# Editing an antibody Fv against a DUF4156 domain-containing protein

The target was a DUF4156 domain-containing protein from unclassified Betaproteobacteria.

Target sequence: MYKVIPAVCLLLLSACAEPARTADSVRITFRSPGEFCEGTGRSIAIERYNMKSKGGALKEALERNNGVPVIDAITRAVYGSESKSETQAAAVGTKACLNYFRGR

Starting Fv, numbered sequentially along each chain: VH: EVQLVESGGGLVQPGGSLRLSCAASGFTVSDSPMHWVRQAPGKGLEWVARIDPEEDDTRYADSVKGRFTISADTSKNTAYLQMNSLRAEDTAVYYCARQPVHDDDTDDYKSYWGQGTLVTVSS VL: DIQMTQSPSSLSASVGDRVTITCRASQDIGIYGILGLAWYQQKPGKAPKLLIYWASNLASGVPSRFSGSGSGTDFTLTISSLQPEDFATYYCQQDIYYPWTFGQGTKVEIK

All structures were computed, and the effects on binding are predictions that no experiment has tested.

## Round 1: heavy-chain D107R + light-chain Y32I

Heavy-chain D107R + light-chain Y32I gave much lower predicted affinity than the starting design, which remained the template. Light-chain Y32 had nestled against target F36, I44, V68 and I71 and hydrogen-bonded to target N66, while heavy-chain D107 only grazed target S32. Losing the aromatic ring was a plausible cause, but the variant could not be placed reliably, and the charge reversal may have contributed.

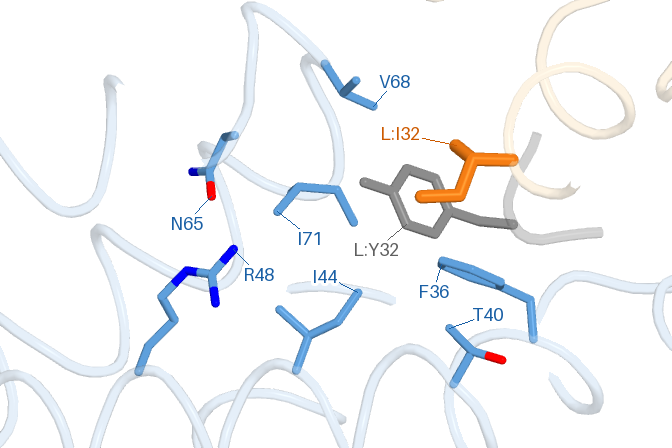
Light-chain Y32I near target F36, I44, V68 and I71, with the old side chain gray, the new one orange and target residues blue. Here and below, any dashes link polar atoms that lie close in one sampled model; some don't hold up in repeat predictions, and the text doesn't count them.

## Round 2: light-chain I96F

Predicted affinity was far lower with light-chain I96F, and the edit was discarded. The isoleucine had rested against target V68. No dependable binding geometry emerged for phenylalanine, although its larger, rigid ring may have been too bulky for this hydrophobic contact.

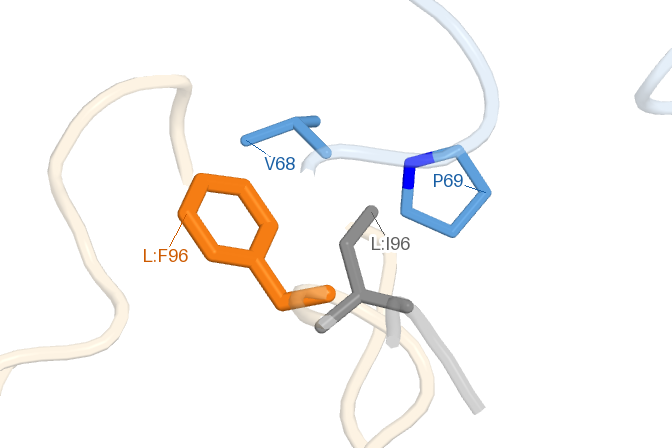
Light-chain I96F beside target V68 and P69.

## Round 3: heavy-chain D104E + light-chain G33W

Heavy-chain D104E + light-chain G33W sharply lowered predicted affinity and was dropped. In the template, heavy-chain D104 formed a salt bridge with target R102, and light-chain G33 shared a backbone hydrogen bond with target F30. Glutamate preserved the charge, whereas tryptophan added bulk where the backbones met. Crowding was therefore a reasonable suspicion, but the variant's placement was uncertain and neither edit was isolated.

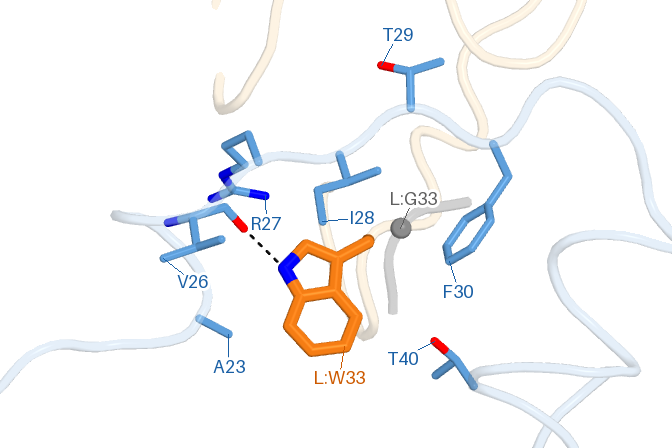
Light-chain G33W near target I28, T29 and F30.

## Round 4: light-chain G33A + Y97E

With light-chain G33A + Y97E, predicted affinity was much lower, so the template stood. Even alanine's methyl group might have disturbed the glycine's backbone contact with target F30. Meanwhile, glutamate put a charge where tyrosine had covered hydrophobic target V68. The modeled complex was too uncertain to distinguish these explanations.

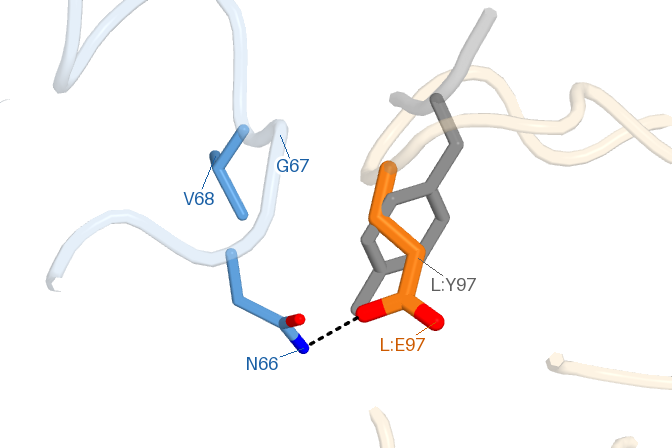
Light-chain Y97E beside target N66, G67 and V68.

## Round 5: heavy-chain H102Y

Heavy-chain H102Y left predicted affinity essentially unchanged and was not adopted. Both rings lay against target P33 and F101, and both residues made a backbone hydrogen bond with target F101. Tyrosine apparently did the same job as histidine.

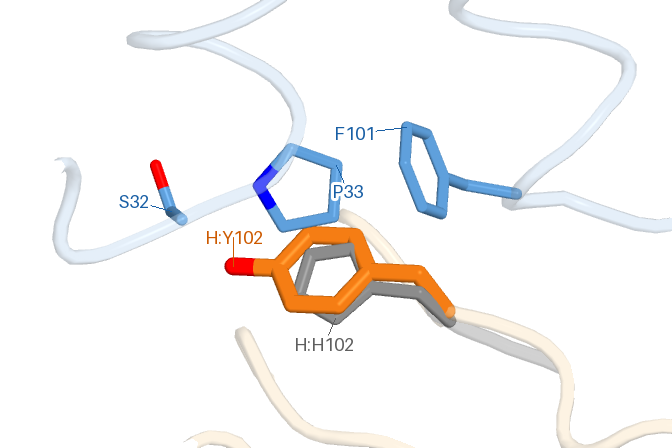
Heavy-chain H102Y near target S32, P33 and F101.

## Round 6: heavy-chain P100L + light-chain Y32L

The pair heavy-chain P100L + light-chain Y32L was rejected, with far lower predicted affinity. The proline had only brushed target F101, but may have stiffened its loop. Leucine, like isoleucine earlier, lacked the broad ring that had covered the patch around target I44 and I71. Either loss could have mattered; no trustworthy pose was available to decide.

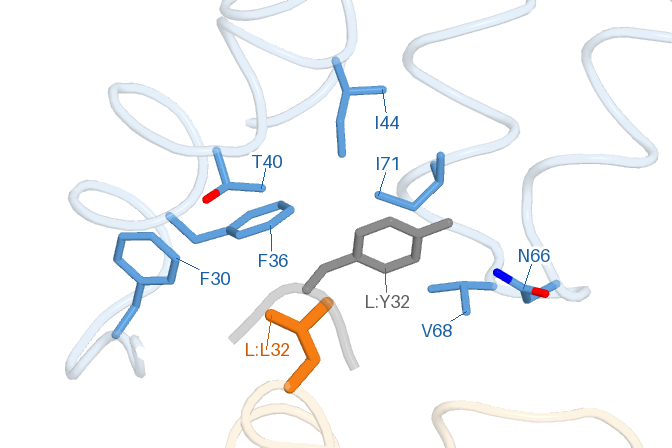
Light-chain Y32L, laid onto the template's pose, near target F36, I44, V68 and I71.

## Round 7: light-chain Y97L

Light-chain Y97L gave higher predicted affinity and became the new template. Leucine preserved the contact with target V68, so a ring was evidently not required there. Elsewhere, heavy-chain Q99 gained a hydrogen bond to target Y100, while target N66 lost its packing with light-chain I31 and its hydrogen bond with light-chain Y32. The local contact alone did not explain the gain.

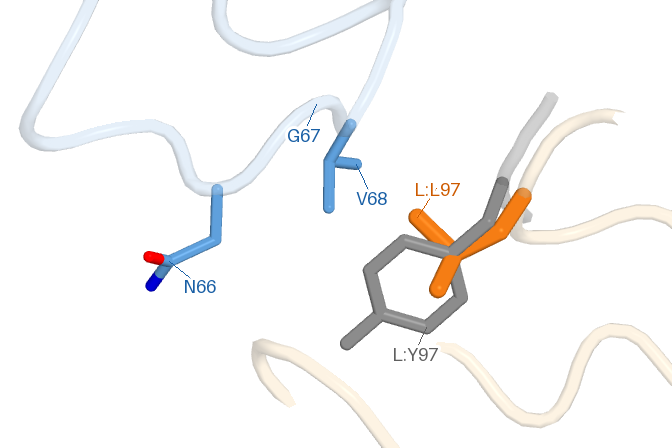
Light-chain Y97L beside target N66, G67 and V68.

## Round 8: heavy-chain H102Y + light-chain I96L

Predicted affinity was lower after heavy-chain H102Y + light-chain I96L, and neither edit was kept. The tyrosine added target S32 to the histidine's contacts, but the leucine only skimmed target V68 and P69. The bond from heavy-chain Q99 to target Y100 disappeared, as did packing between light-chain W54 and target R31. These losses may have outweighed the added contact.

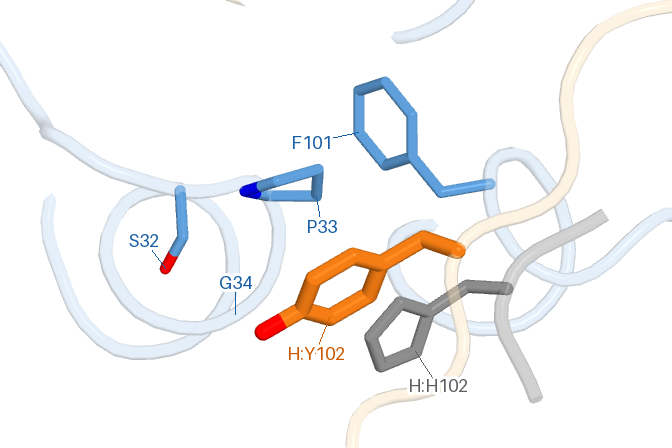
Heavy-chain H102Y with target S32, P33, G34 and F101.

## Round 9: light-chain G33T

On its own, light-chain G33T made predicted affinity far lower and was discarded. The glycine had bonded to the backbone of target F30; the threonine variant had no reliable placement. Together with the tryptophan and alanine variants, this suggested that the loop needed glycine's small size or unusual backbone freedom.

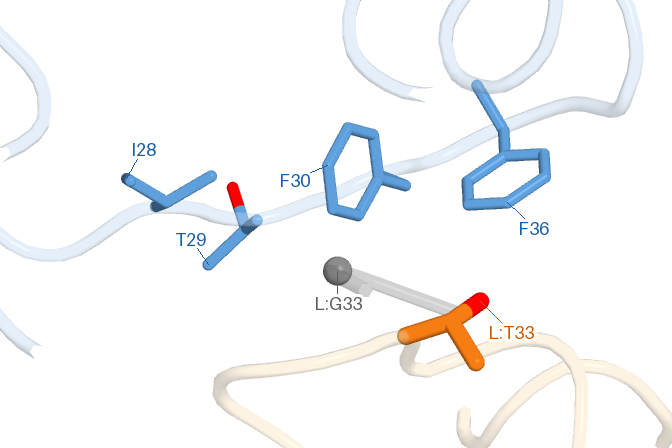
Light-chain G33T near target I28, T29, F30 and F36.

## Round 10: heavy-chain S32T + D104G

Much lower predicted affinity followed heavy-chain S32T + D104G, leaving the template in place. Threonine made fuller contact with target G103 than serine had, but glycine abolished the salt bridge to target R102. Heavy-chain Q99 also lost its bond to target Y100. The missing charge pair was the likeliest cause, though the edits were not separated.

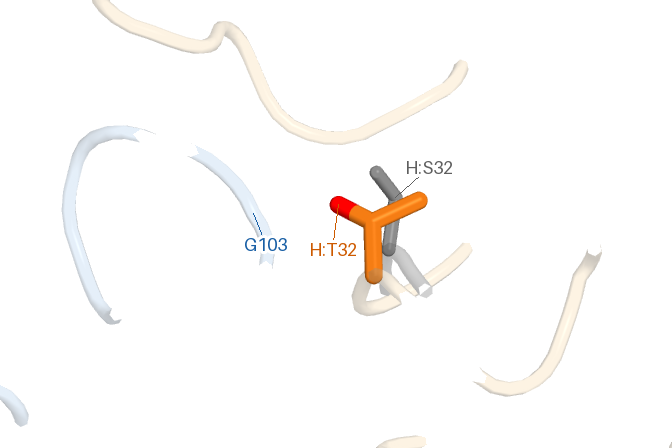
Heavy-chain S32T beside target G103.

## Round 11: heavy-chain V101D + light-chain W54Q

Heavy-chain V101D + light-chain W54Q lowered predicted affinity greatly and was dropped. The valine had leaned on target R102, and the tryptophan had spanned target F30, R31, S32, P33, F36 and F101. Polar replacements probably sacrificed much of this packing, although the new complex could not be modeled with confidence.

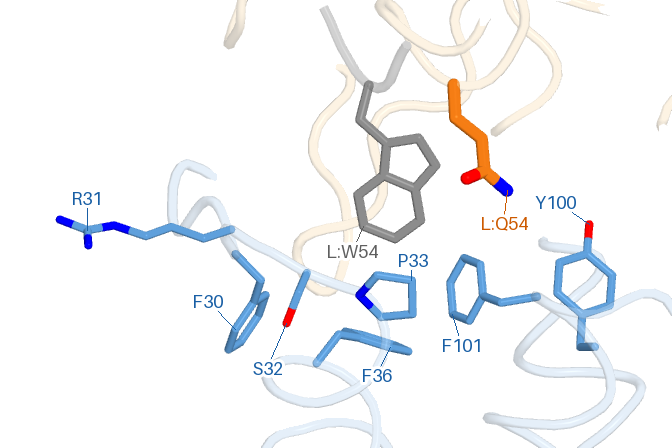
Light-chain W54Q near target F30, P33, F36 and F101.

## Round 12: light-chain D28Y

Light-chain D28Y was rejected because predicted affinity was far lower. Aspartate had formed a salt bridge with target R27, which the neutral tyrosine hardly reached. This single edit pointed to charge pairing as the position's main contribution.

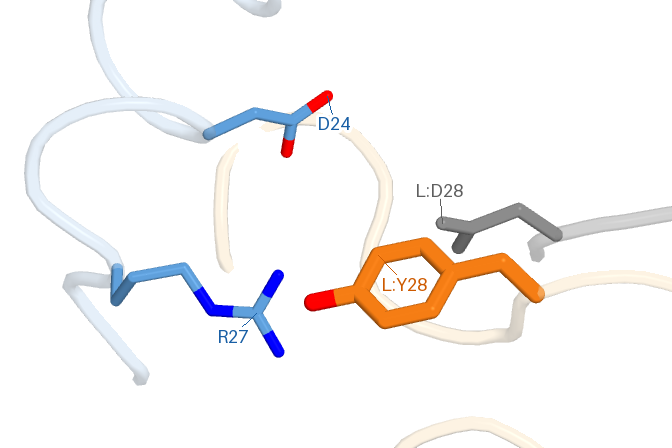
Light-chain D28Y near target D24 and R27.

## Round 13: light-chain D95E

Predicted affinity stayed about level with light-chain D95E, and the template was retained. Neither acidic residue made a lasting contact with the target. Heavy-chain D31 gained packing against target R104, without evident benefit.

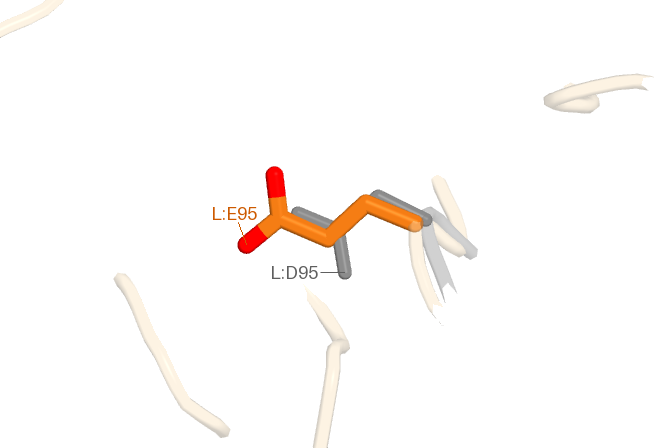
Light-chain D95E, with no target residue close enough to be drawn.

## Round 14: light-chain I96L + P99T

Together, light-chain I96L + P99T produced higher predicted affinity, and both entered the template. Leucine maintained contact with target V68, while threonine, like proline, had no steady target partner. Light-chain Y98 gained packing against target G67 and a hydrogen bond to target D72, and light-chain Y32 regained its bond to target N66. Light-chain L97, however, loosened from target V68.

Replacing proline may have let the loop settle differently, which could explain the contrast with round 8. Neither edit was tested alone.

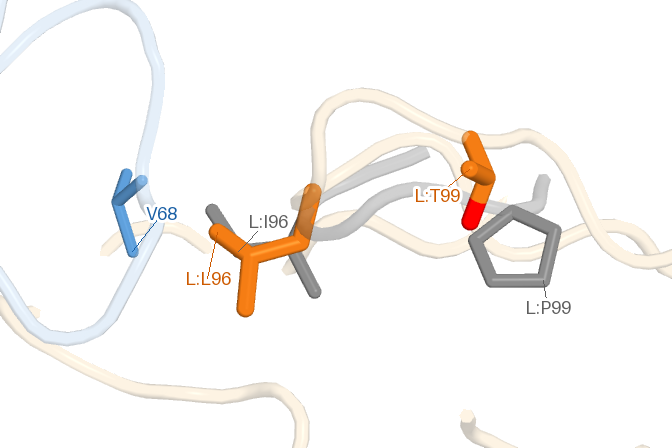
Light-chain I96L + P99T with target V68.

## Round 15: light-chain L97H

Light-chain L97H gave lower predicted affinity and was set aside. Leucine had only grazed target N66 through P69, whereas histidine hydrogen-bonded to the backbone of target G67. The pose also shifted. Light-chain Y32 and L35 gained packing around target F36, but the salt bridge between light-chain D28 and target R27 broke. Heavy-chain H102 lost its packing against target F101, and light-chain Y32 its bond to the backbone of target R64. The new contacts apparently failed to compensate.

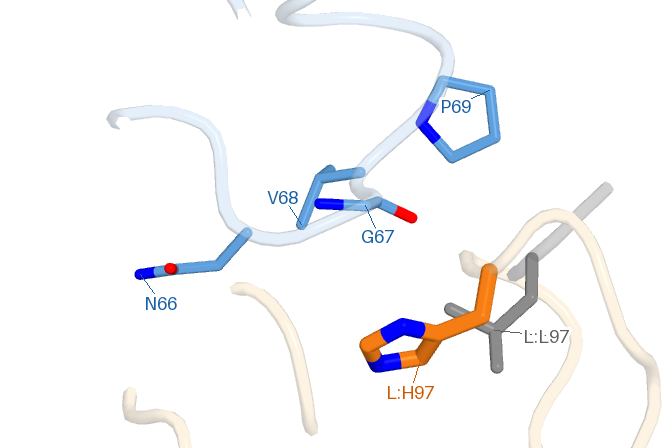
Light-chain L97H beside target N66, G67, V68 and P69.

## Round 16: heavy-chain H102Y + light-chain L97Y

Predicted affinity was higher with heavy-chain H102Y + light-chain L97Y, and the pair was carried forward. The heavy-chain tyrosine added contact with target S32, while the light-chain tyrosine, reversing round 7, restored packing against target V68. Heavy-chain D104 also gained packing against target R102.

Light-chain I34 exchanged contact with target F36 for R27 and a backbone bond with target I28. Hydrogen bonds from light-chain G33 and Y32 to the backbones of target F30 and R64, respectively, were lost. Neither edit could be credited alone, but their earlier results suggested that a residue's value depended on the surrounding sequence.

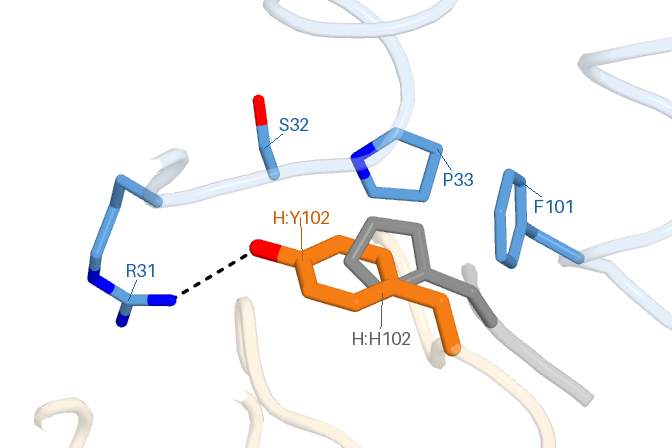
Heavy-chain H102Y near target R31, S32, P33 and F101.

## Round 17: light-chain Y32W + I34W

Light-chain Y32W + I34W lowered predicted affinity and was not kept. Light-chain W32 retained the hydrophobic contacts and added target T40, but lost tyrosine's hydrogen bonds to target N65 and N66. Light-chain W34 still touched target R27, but gave up target T29 and the backbone bond with target I28. Packing elsewhere against target F30, N66 and F101 was also lost. The larger rings seemed to fit less precisely.

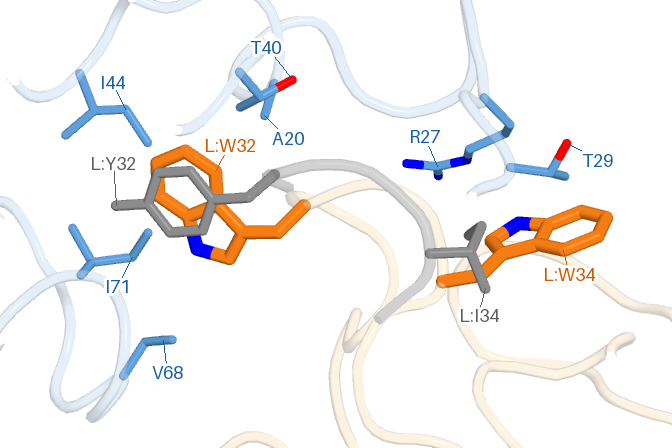
Light-chain Y32W + I34W near target R27, T29, T40, I44, V68 and I71.

## The resulting design and the target's preferences

The best design came from round 16, with far higher predicted affinity than the start. It carried heavy-chain H102Y and light-chain I96L + P99T, with light-chain Y97 restored.

Final sequence: VH: EVQLVESGGGLVQPGGSLRLSCAASGFTVSDSPMHWVRQAPGKGLEWVARIDPEEDDTRYADSVKGRFTISADTSKNTAYLQMNSLRAEDTAVYYCARQPVYDDDTDDYKSYWGQGTLVTVSS VL: DIQMTQSPSSLSASVGDRVTITCRASQDIGIYGILGLAWYQQKPGKAPKLLIYWASNLASGVPSRFSGSGSGTDFTLTISSLQPEDFATYYCQQDLYYTWTFGQGTKVEIK

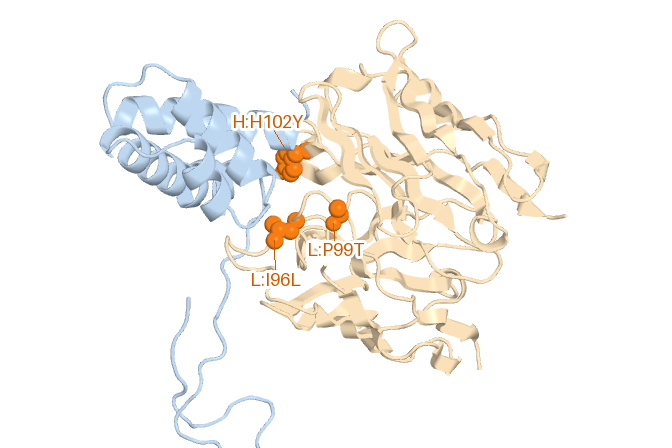
The final complex, with the target pale blue, the binder pale orange and side chains that differ from the start as orange spheres.

The predictions favored acidic partners for two target arginines: light-chain D28 for R27 and, less directly tested, heavy-chain D104 for R102. They also favored aromatic cover over target P33 and F101, supplied by light-chain W54 and heavy-chain Y102. At light-chain position 32, tyrosine combined packing against target I44, V68 and I71 with hydrogen bonding nearby.

Target V68 was best served by an aliphatic residue at light-chain position 96 and, depending on context, leucine or tyrosine at 97. Leucine at 96 was favored together with light-chain T99, a combination in which light-chain Y98 bonded to target D72.

The predictions argued against replacing light-chain G33, placing phenylalanine at light-chain position 96, or removing either salt bridge. Variants that put polar residues on hydrophobic contacts, or traded established hydrogen bonds for extra bulk, were also disfavored.